# Shaping a nanobody against a DUF1841 family protein

The starting design is a nanobody (VHH) modelled across the helices and short strands of its target, a DUF1841 family protein from Nitrospinota.

Target sequence: MDFDKESQQRILRVAADKNEGRPTEELDERIARVLELHPEFDSIWEEGDMASIPREINGMIVNPFVHTVLHVIIDRQLQVGDPDYIAAAHTRLTEQGMDSHEALHAIIAIYANLHFAGTRKSTQFDSLDYETQVNSLAYKTE

Starting nanobody: DVQLQASGGGSVQAGGSLRLSCVASQNINIFLGLGWYRQVPGSQRERVALIDFKNTFYAGSVEGRFTISRDNAKNSIYLQMNNLKPEDSAVYYCRAGWRLSYWGQGTQVTVSS

Predicted complex (target, then binder):
Amino acid sequence: MDFDKESQQRILRVAADKNEGRPTEELDERIARVLELHPEFDSIWEEGDMASIPREINGMIVNPFVHTVLHVIIDRQLQVGDPDYIAAAHTRLTEQGMDSHEALHAIIAIYANLHFAGTRKSTQFDSLDYETQVNSLAYKTE
Amino acid sequence: DVQLQASGGGSVQAGGSLRLSCVASQNINIFLGLGWYRQVPGSQRERVALIDFKNTFYAGSVEGRFTISRDNAKNSIYLQMNNLKPEDSAVYYCRAGWRLSYWGQGTQVTVSS
């Protein structure tokens, strides 16, 4: 899934159809699961194209589409097990006591930083740095 | 458990500068969002500056004077405050996290006329 207008329209359709039963396509089912992680976005999806405008939610500035796409990317990596270190990191963090949703956000933060830094400098996604940073994730209980 | 420790506050004359630091007990690369807030007694905490993977955001009253930054190697976030005004006097707090908010202990900034 990408950060383009087609992806935005697909998310809007899935959000609009959430009460019409489960989606049949794998990507749409994944979007629906991801949307359930952030019920605070539910009313925003009713705004259509305006949902892509950054806004303050719970004291943070967030672009709901960008955030949702990032969740979809990580959810797929977990489900497929590719890269295999993503599922390992999520399991490790949760076993260390981190909330499961917060552990997704930790992985998202690494992915997003690498993706958008690479776009700004016209460089490819650095898969070795992704692995290195994800493997360094730890949650200390003190 | 996430602990944040803010420092660098103090007293300064109007027009002066201060640099606030916040050190996390966890690697800051686990946090999707990081920020600085401030509070005057009797008021709600107000957002001063936020940084995420893509953007920085500033309150209008501090834009052009304050700069948020991060240093993952030092496990720290910073707030450089220039051209300070008496209305910037407050307790400053760092915040980490998105869905769950983790707050540091505050550091007092006092700007005298």
């Amino acid at each position: 899934m990408d950060f383009d207008k087609e992806s935005q329209q697909r998310i809007l359709r899935v959000a609009a159809d959430k009460n019409e039963g489960r989606p049949t396509e794998e990507l749409d089912e994944r979007i629906a699961r991801v949307l359930e992680l952030h019920p605070e976005f539910d009313s925003i999806w009713e705004e259509g194209d305006m949902a892509s405008i950054p806004r303050e939610i719970n004291g943070m500035i967030v672009n709901p589409f960008v955030h949702t796409v990032l969740h979809v990317i990580i959810d797929r990596q977990l489900q497929v097990g590719d890269p295999d270190y993503i599922a390992a990191a999520h399991t490790r963090l949760t076993e260390q006591g981190m909330d499961s949703h917060e552990a997704l956000h930790a992985i998202i933060a690494i992915y997003a930083n690498l993706h958008f830094a690479g776009t700004r400098k016209s460089t490819q996604f650095d898969s070795l740095d992704y692995e290195t940073q994800v493997n360094s994730l730890a949650y200390k209980t003190e | 458990d996430v602990q944040l420790q803010a420092s660098g506050g103090g007293s300064v004359q109007a027009g002066g500068s201060l640099r606030l630091s916040c050190v996390a007990s966890q690697n800051i690369n686990i946090f999707l969002g990081l920020g600085w807030y401030r509070q005057v007694p009797g008021s709600q905490r107000e957002r001063v500056a936020l940084i995420d993977f893509k953007n920085t955001f500033y309150a209008g009253s501090v834009e052009g004077r304050f700069t948020i930054s991060r240093d993952n190697a030092k496990n720290s976030i910073y707030l450089q405050m220039n051209n300070l005004k008496p209305e910037d006097s407050a307790v400053y707090y760092c915040r980490a996290g998105w869905r769950l908010s983790y707050w540091g202990q505050g550091t007092q900034v006092t700007v005298s006329s």

All structures and binding outcomes here are computed rather than measured. Numbering is sequential along each chain, not an antibody scheme.

In the binder's CDR1, I30 and L32 lie against target A106/L137 and H105/A109, respectively. In CDR2, F53 nestles among target V66, L70, A112, N113 and F116, while L50 and F57 cover target strand residue I61. In CDR3, W98 meets target H38, V62, H67 and H105. Each variant is built from and compared with the incumbent, the best design so far.

## R to V at position 95

This CDR3 replacement leaves predicted binding about the same, so the incumbent stays. Arginine hydrogen-bonds to the backbone of target N58 and G59 and rests on M60. Valine cannot make those bonds and touches target I61 instead. The pose shifts, and new contacts, including a hydrogen bond from binder Y37 to target E56, may compensate.

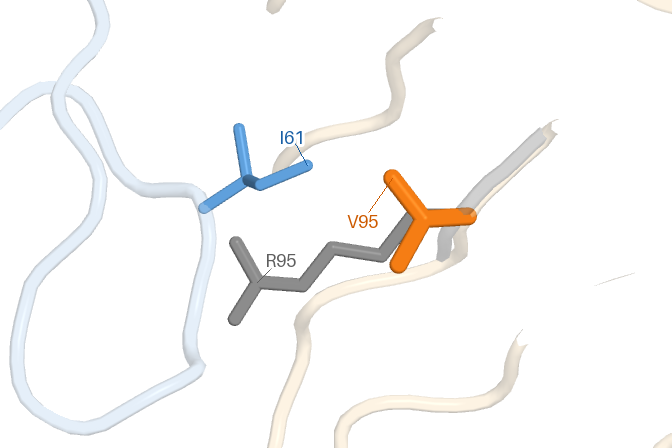
R to V at position 95 beside target I61, with the old side chain gray, the new orange and target residues blue. The close-ups each come from a single predicted structure, whose polar contacts are dashed; only those that persist from model to model count as bonds in the text.

## F to L at position 31, D to E at 52, L to M at 100

The variant is predicted to bind more weakly and is dropped. In the incumbent, F31 and D52 only graze target A109 and I61, while L100 leans on target E102. No reliable pose emerges, so contacts cannot explain the cost of these conservative replacements.

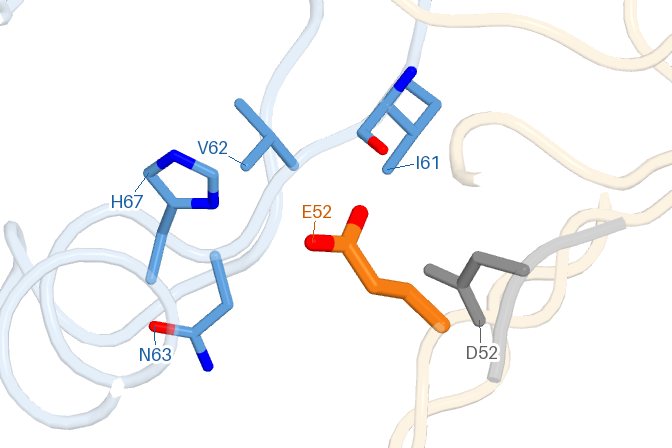
D to E at position 52, near target I61, V62, N63 and H67.

## L to E at position 50, F to L at 57, W to F at 98

Predicted to bind more tightly, this variant becomes the incumbent. Binder E50 still touches target M60 and adds a hydrogen bond to the I61 backbone, while binder L57 keeps its contact with I61. The smaller ring at 98 leaves target H105 but reaches hydrophobic F41, I57 and M60. No single replacement can take the credit.

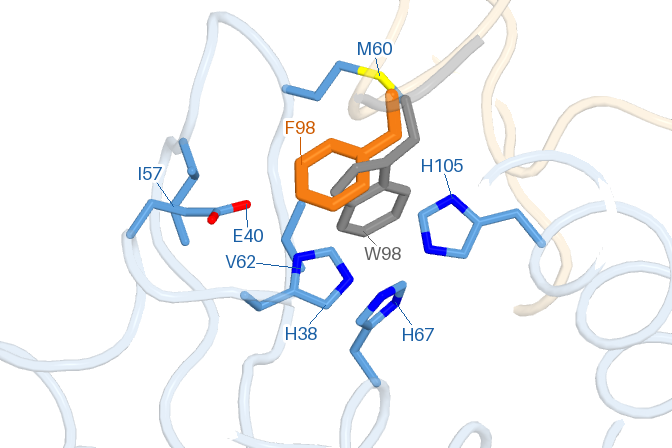
W to F at position 98, among target H38, I57, M60, V62 and H67.

## L to Q at position 32, R to T at 99, L to Y at 100

This combination is predicted to bind far more weakly and is discarded. It has no dependable pose. Binder L32 had covered target H105, I108 and A109, and R99 had formed salt bridges with target D99 and E102. Making the first polar and the second neutral could both hurt, as could extra bulk at 100.

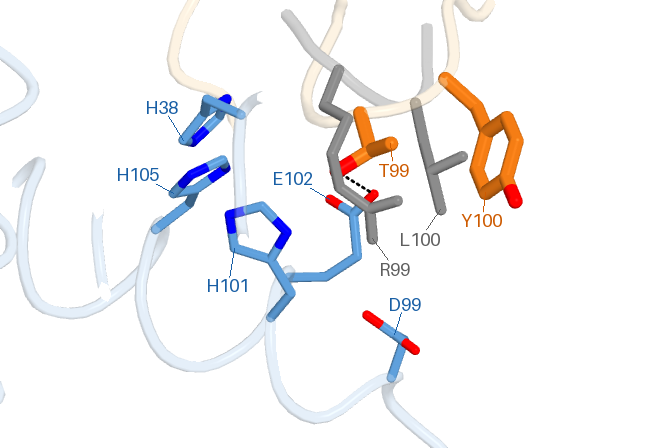
R to T at position 99 and L to Y at 100, near target D99, H101 and E102.

## L to I at position 32, F to Y at 98, R to Y at 99

The incumbent stays, as this variant is predicted to bind far more weakly. Its placement is uncertain. Possible costs are the loss of binder R99's salt bridges and a new hydroxyl in the largely nonpolar pocket around position 98.

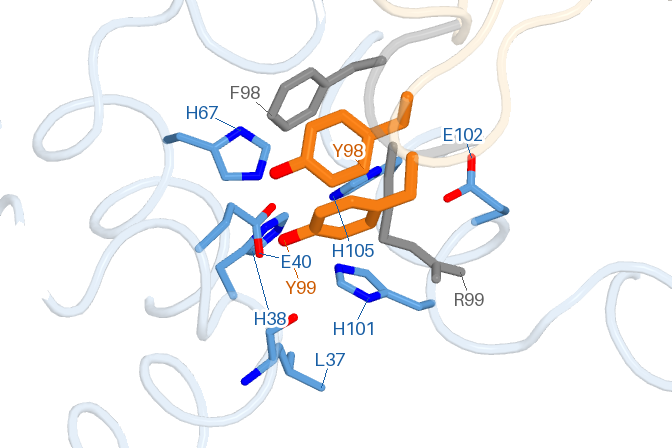
F to Y at position 98 and R to Y at 99, near target H38, H67 and E102.

## F to D at position 98, R to H at 99

This CDR3 pair is predicted to bind far more weakly and is set aside. No trustworthy pose is available, but a short, charged aspartate probably cannot replace a ring against target F41, M60 and V62. Histidine, mostly neutral, is also a poor salt-bridge partner.

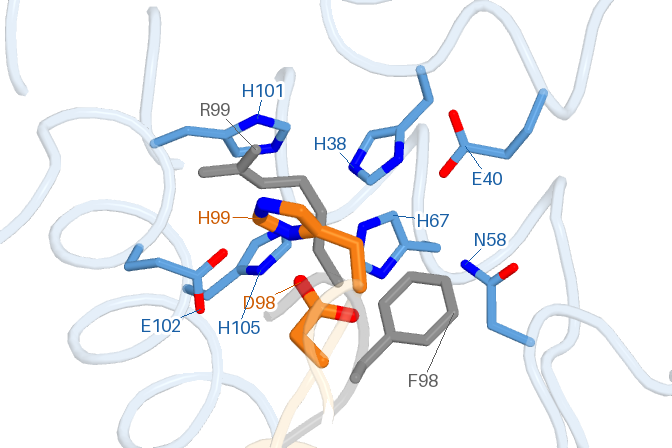
F to D at position 98 and R to H at 99, near target H38, E40 and E102.

## F to L at position 53

With this lone CDR2 replacement, the nanobody is predicted to bind far more weakly, so F53 stays. Its ring spans target helix residues V66, L70, A112, N113 and F116, whereas the leucine variant cannot be placed with confidence. Hydrophobicity alone seems insufficient here, and the ring's size and flat shape probably matter.

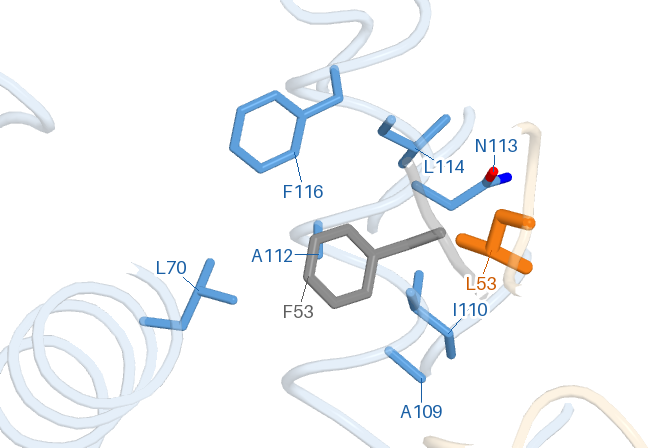
F to L at position 53, among target L70, A112, N113 and F116.

## K to L at position 54, F to W at 98

The variant is predicted to bind more tightly, and both replacements carry forward. Binder L54 lies on target F116 as lysine did, but offers that ring an uncharged neighbour. The restored W98 regains target H105 and keeps F41 and M60, though it leaves I57. Either replacement could supply the gain.

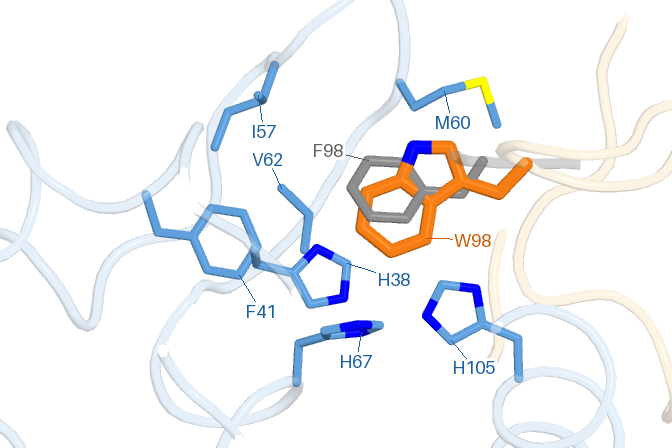
F to W at position 98, among target H38, F41, M60 and H105.

## I to Y at position 30, L to M at 34, N to D at 55

These replacements yield a new incumbent, predicted to bind more tightly. Binder Y30 keeps isoleucine's contacts with target I110 and L137 and adds a hydrogen bond to the Q133 backbone. Binder M34 now brushes target M60, and D55 settles more firmly against target P54. Their contributions cannot be separated.

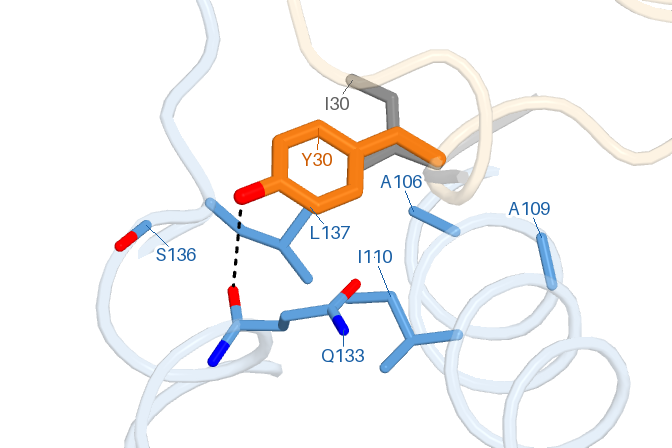
I to Y at position 30, near target I110, Q133 and L137.

## D to V at position 55, R to V at 95, W to Y at 98

Predicted to bind far more weakly, this variant is dropped. Neither valine holds a steady contact, so position 55 loses target P54 and position 95 loses target G59 and M60. Binder Y98 hydrogen-bonds to target E40 but gives up F41 and I57. The new bond apparently cannot repay the combined losses.

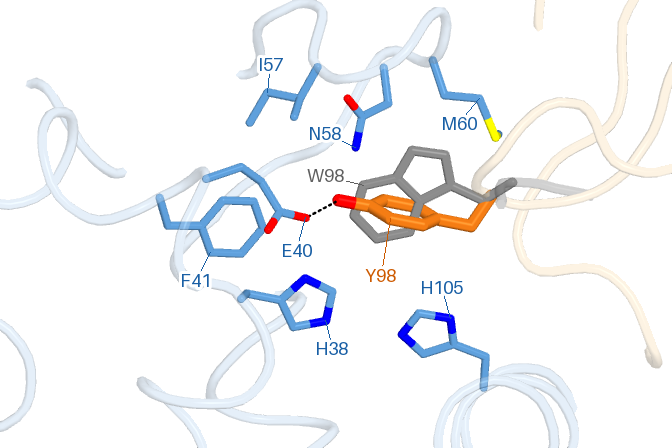
W to Y at position 98, near target H38, E40, F41 and I57.

## E to L at position 50

This reversion is predicted to bind more tightly and joins the incumbent. Binder E50 hydrogen-bonds to the target I61 backbone but sits close to negatively charged target E56. Leucine gives up the bond while still covering E56, M60 and I61. Relief of charge repulsion probably outweighs that loss, showing that a replacement accepted within a group can be worth retesting alone.

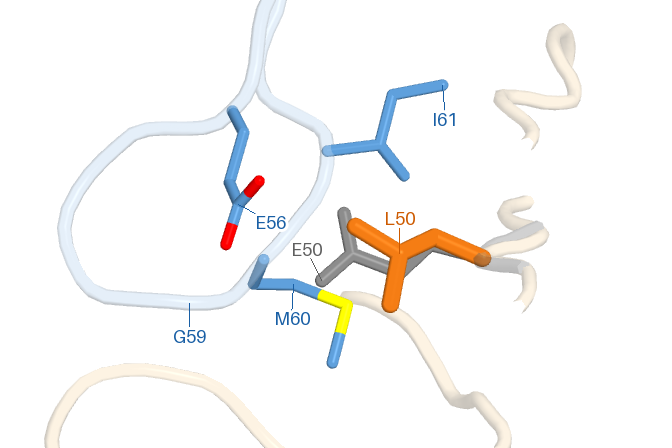
E to L at position 50, beside target E56, M60 and I61.

## L to T at position 32, M to S at 34, I to W at 51

The result is predicted to bind far more weakly and is not kept. Binder T32 retains target H105 but loses H67 and A109, while S34 and W51 make no lasting target contact. Binder N29 also loses its backbone hydrogen bonds to target I110 and N113, suggesting a wider disturbance of CDR1.

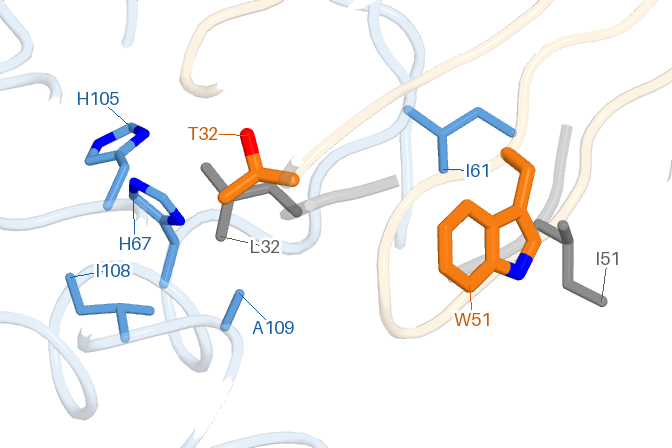
L to T at position 32 and I to W at 51, with target I61, H67, H105 and A109.

## R to T at position 95

The threonine variant is predicted to bind more weakly, so arginine stays. The short side chain loses the backbone hydrogen bonds to target N58 and G59 and finds no substitute. Valine's earlier tolerance came in a different background, with a shifted pose, so arginine's reach seems to matter more in this incumbent.

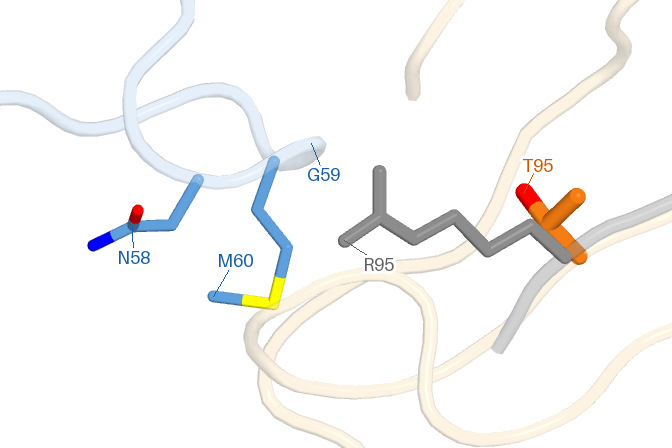
R to T at position 95, beside target N58, G59 and M60.

## Y to S at position 30, M to A at 34, R to F at 99

This set is predicted to bind far more weakly and is rejected. Binder S30 no longer reaches target I110 or L137, and A34 only skims target I61. Binder F99 trades the salt bridge with target E102 for packing against H67 and H105. The pose shifts, plausibly because both CDR1 and CDR3 lose anchors.

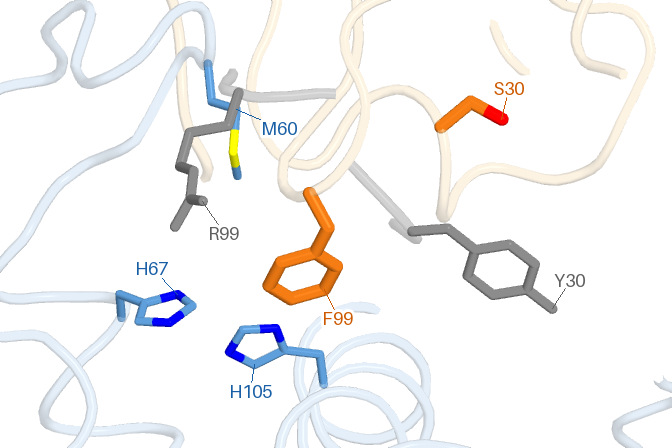
R to F at position 99 and Y to S at 30, with target M60, H67 and H105.

## I to S at position 51, F to Y at 53, D to F at 55

The incumbent holds, since this CDR2 variant is predicted to bind far more weakly. Binder Y53 keeps target A112 and F116 but loses V66, L70, N113 and a backbone hydrogen bond to R120. Binder F55 moves from target P54 and I61 to S52, while binder S51 stays peripheral. The tyrosine hydroxyl may fit poorly, though its effect is not isolated.

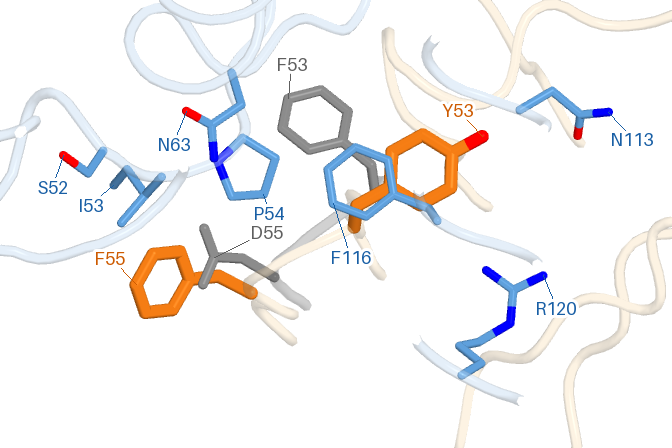
F to Y at position 53 and D to F at 55, near target S52, P54, F116 and R120.

## L to I at position 32

Isoleucine is predicted to bind about as tightly, and leucine is retained. Binder I32 keeps target H105 but loses H67 and A109, so those contacts appear dispensable. This hints that the earlier setback involving I32 owed more to positions 98 and 99, although the background differed.

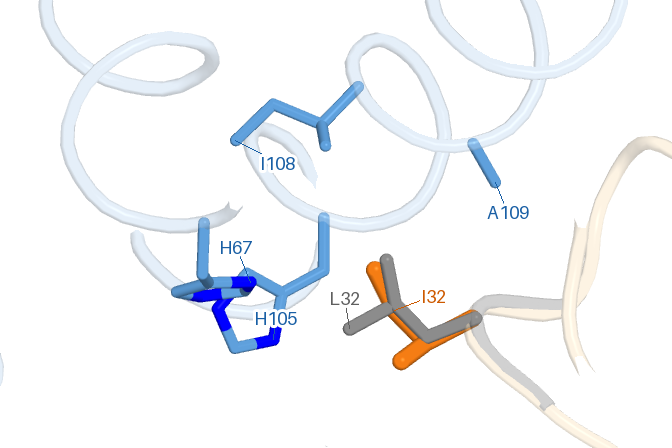
L to I at position 32, near target H67, H105 and A109.

## N to R at position 27, Y to F at 30, L to P at 50

This variant is predicted to bind far more weakly and goes no further. Binder R27 remains marginal, and F30 preserves contact with target I110 and L137. Binder P50 keeps target I61 but loses E56 and M60. Proline may also distort the binder's backbone, making it a plausible but unproven cause.

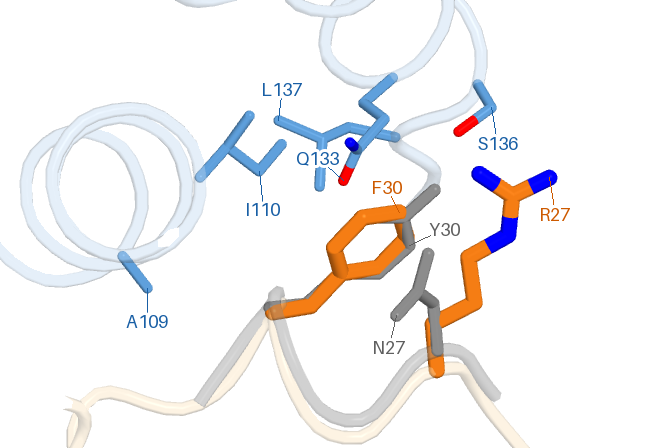
Y to F at position 30 and N to R at 27, near target I110, Q133, S136 and L137.

## R to K at position 99

Predicted binding is essentially unchanged, and arginine stays. Binder R99 touches target H101 and pairs with E102, whereas lysine forms a salt bridge with target E40. Several acidic partners lie within reach, which may let either positive side chain serve.

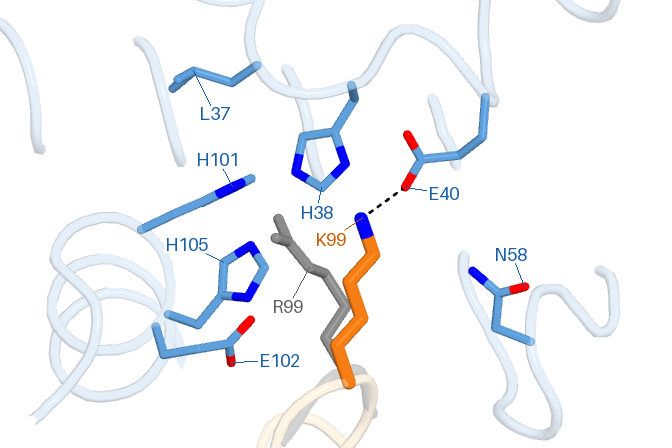
R to K at position 99, near target E40, H101 and E102.

## The final design and what the target wants

The best design is the incumbent established by E to L at position 50. It has a confidently modelled interface and is predicted to bind far more tightly than the start, from which it differs by Y30, M34, L54, D55 and L57.

Final sequence: DVQLQASGGGSVQAGGSLRLSCVASQNINYFLGMGWYRQVPGSQRERVALIDFLDTLYAGSVEGRFTISRDNAKNSIYLQMNNLKPEDSAVYYCRAGWRLSYWGQGTQVTVSS

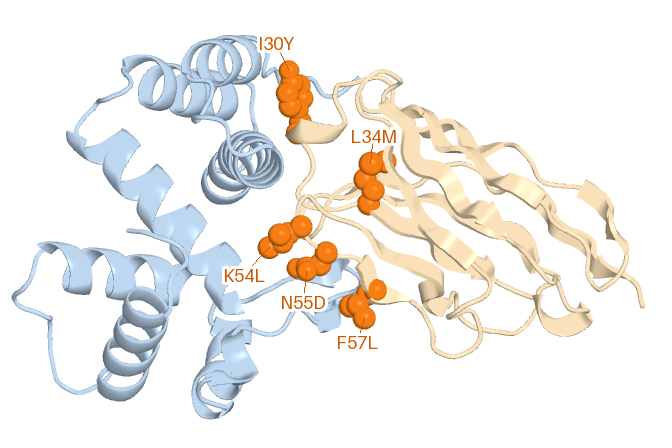
The final complex, with the target pale blue, the binder pale orange and side chains that differ from the start as orange spheres.

The predictions favor two aromatic anchors on the binder: F53 against the target helices at L70 and F116, and W98 in the target pocket lined by H38, F41, M60, V62 and H67. Phenylalanine also appears workable at 98. Along the target's strands and their connecting loop, they favor nonpolar L50 near target E56 and the long hydrogen-bond donor R95 at target N58 and G59.

Supporting binder positions appear to suit a bulky side chain at 30, leucine or isoleucine at 32, and a positive charge at 99. M34, L54, D55 and L57 belong to favored combinations, but their individual value is unknown.

The predictions argue most directly against leucine at 53, glutamate at 50 and threonine at 95. With less certainty, because they come only in groups, they also discourage tyrosine at 53, tyrosine or aspartate at 98, proline at 50, polar residues at 32 and loss of the charge at 99.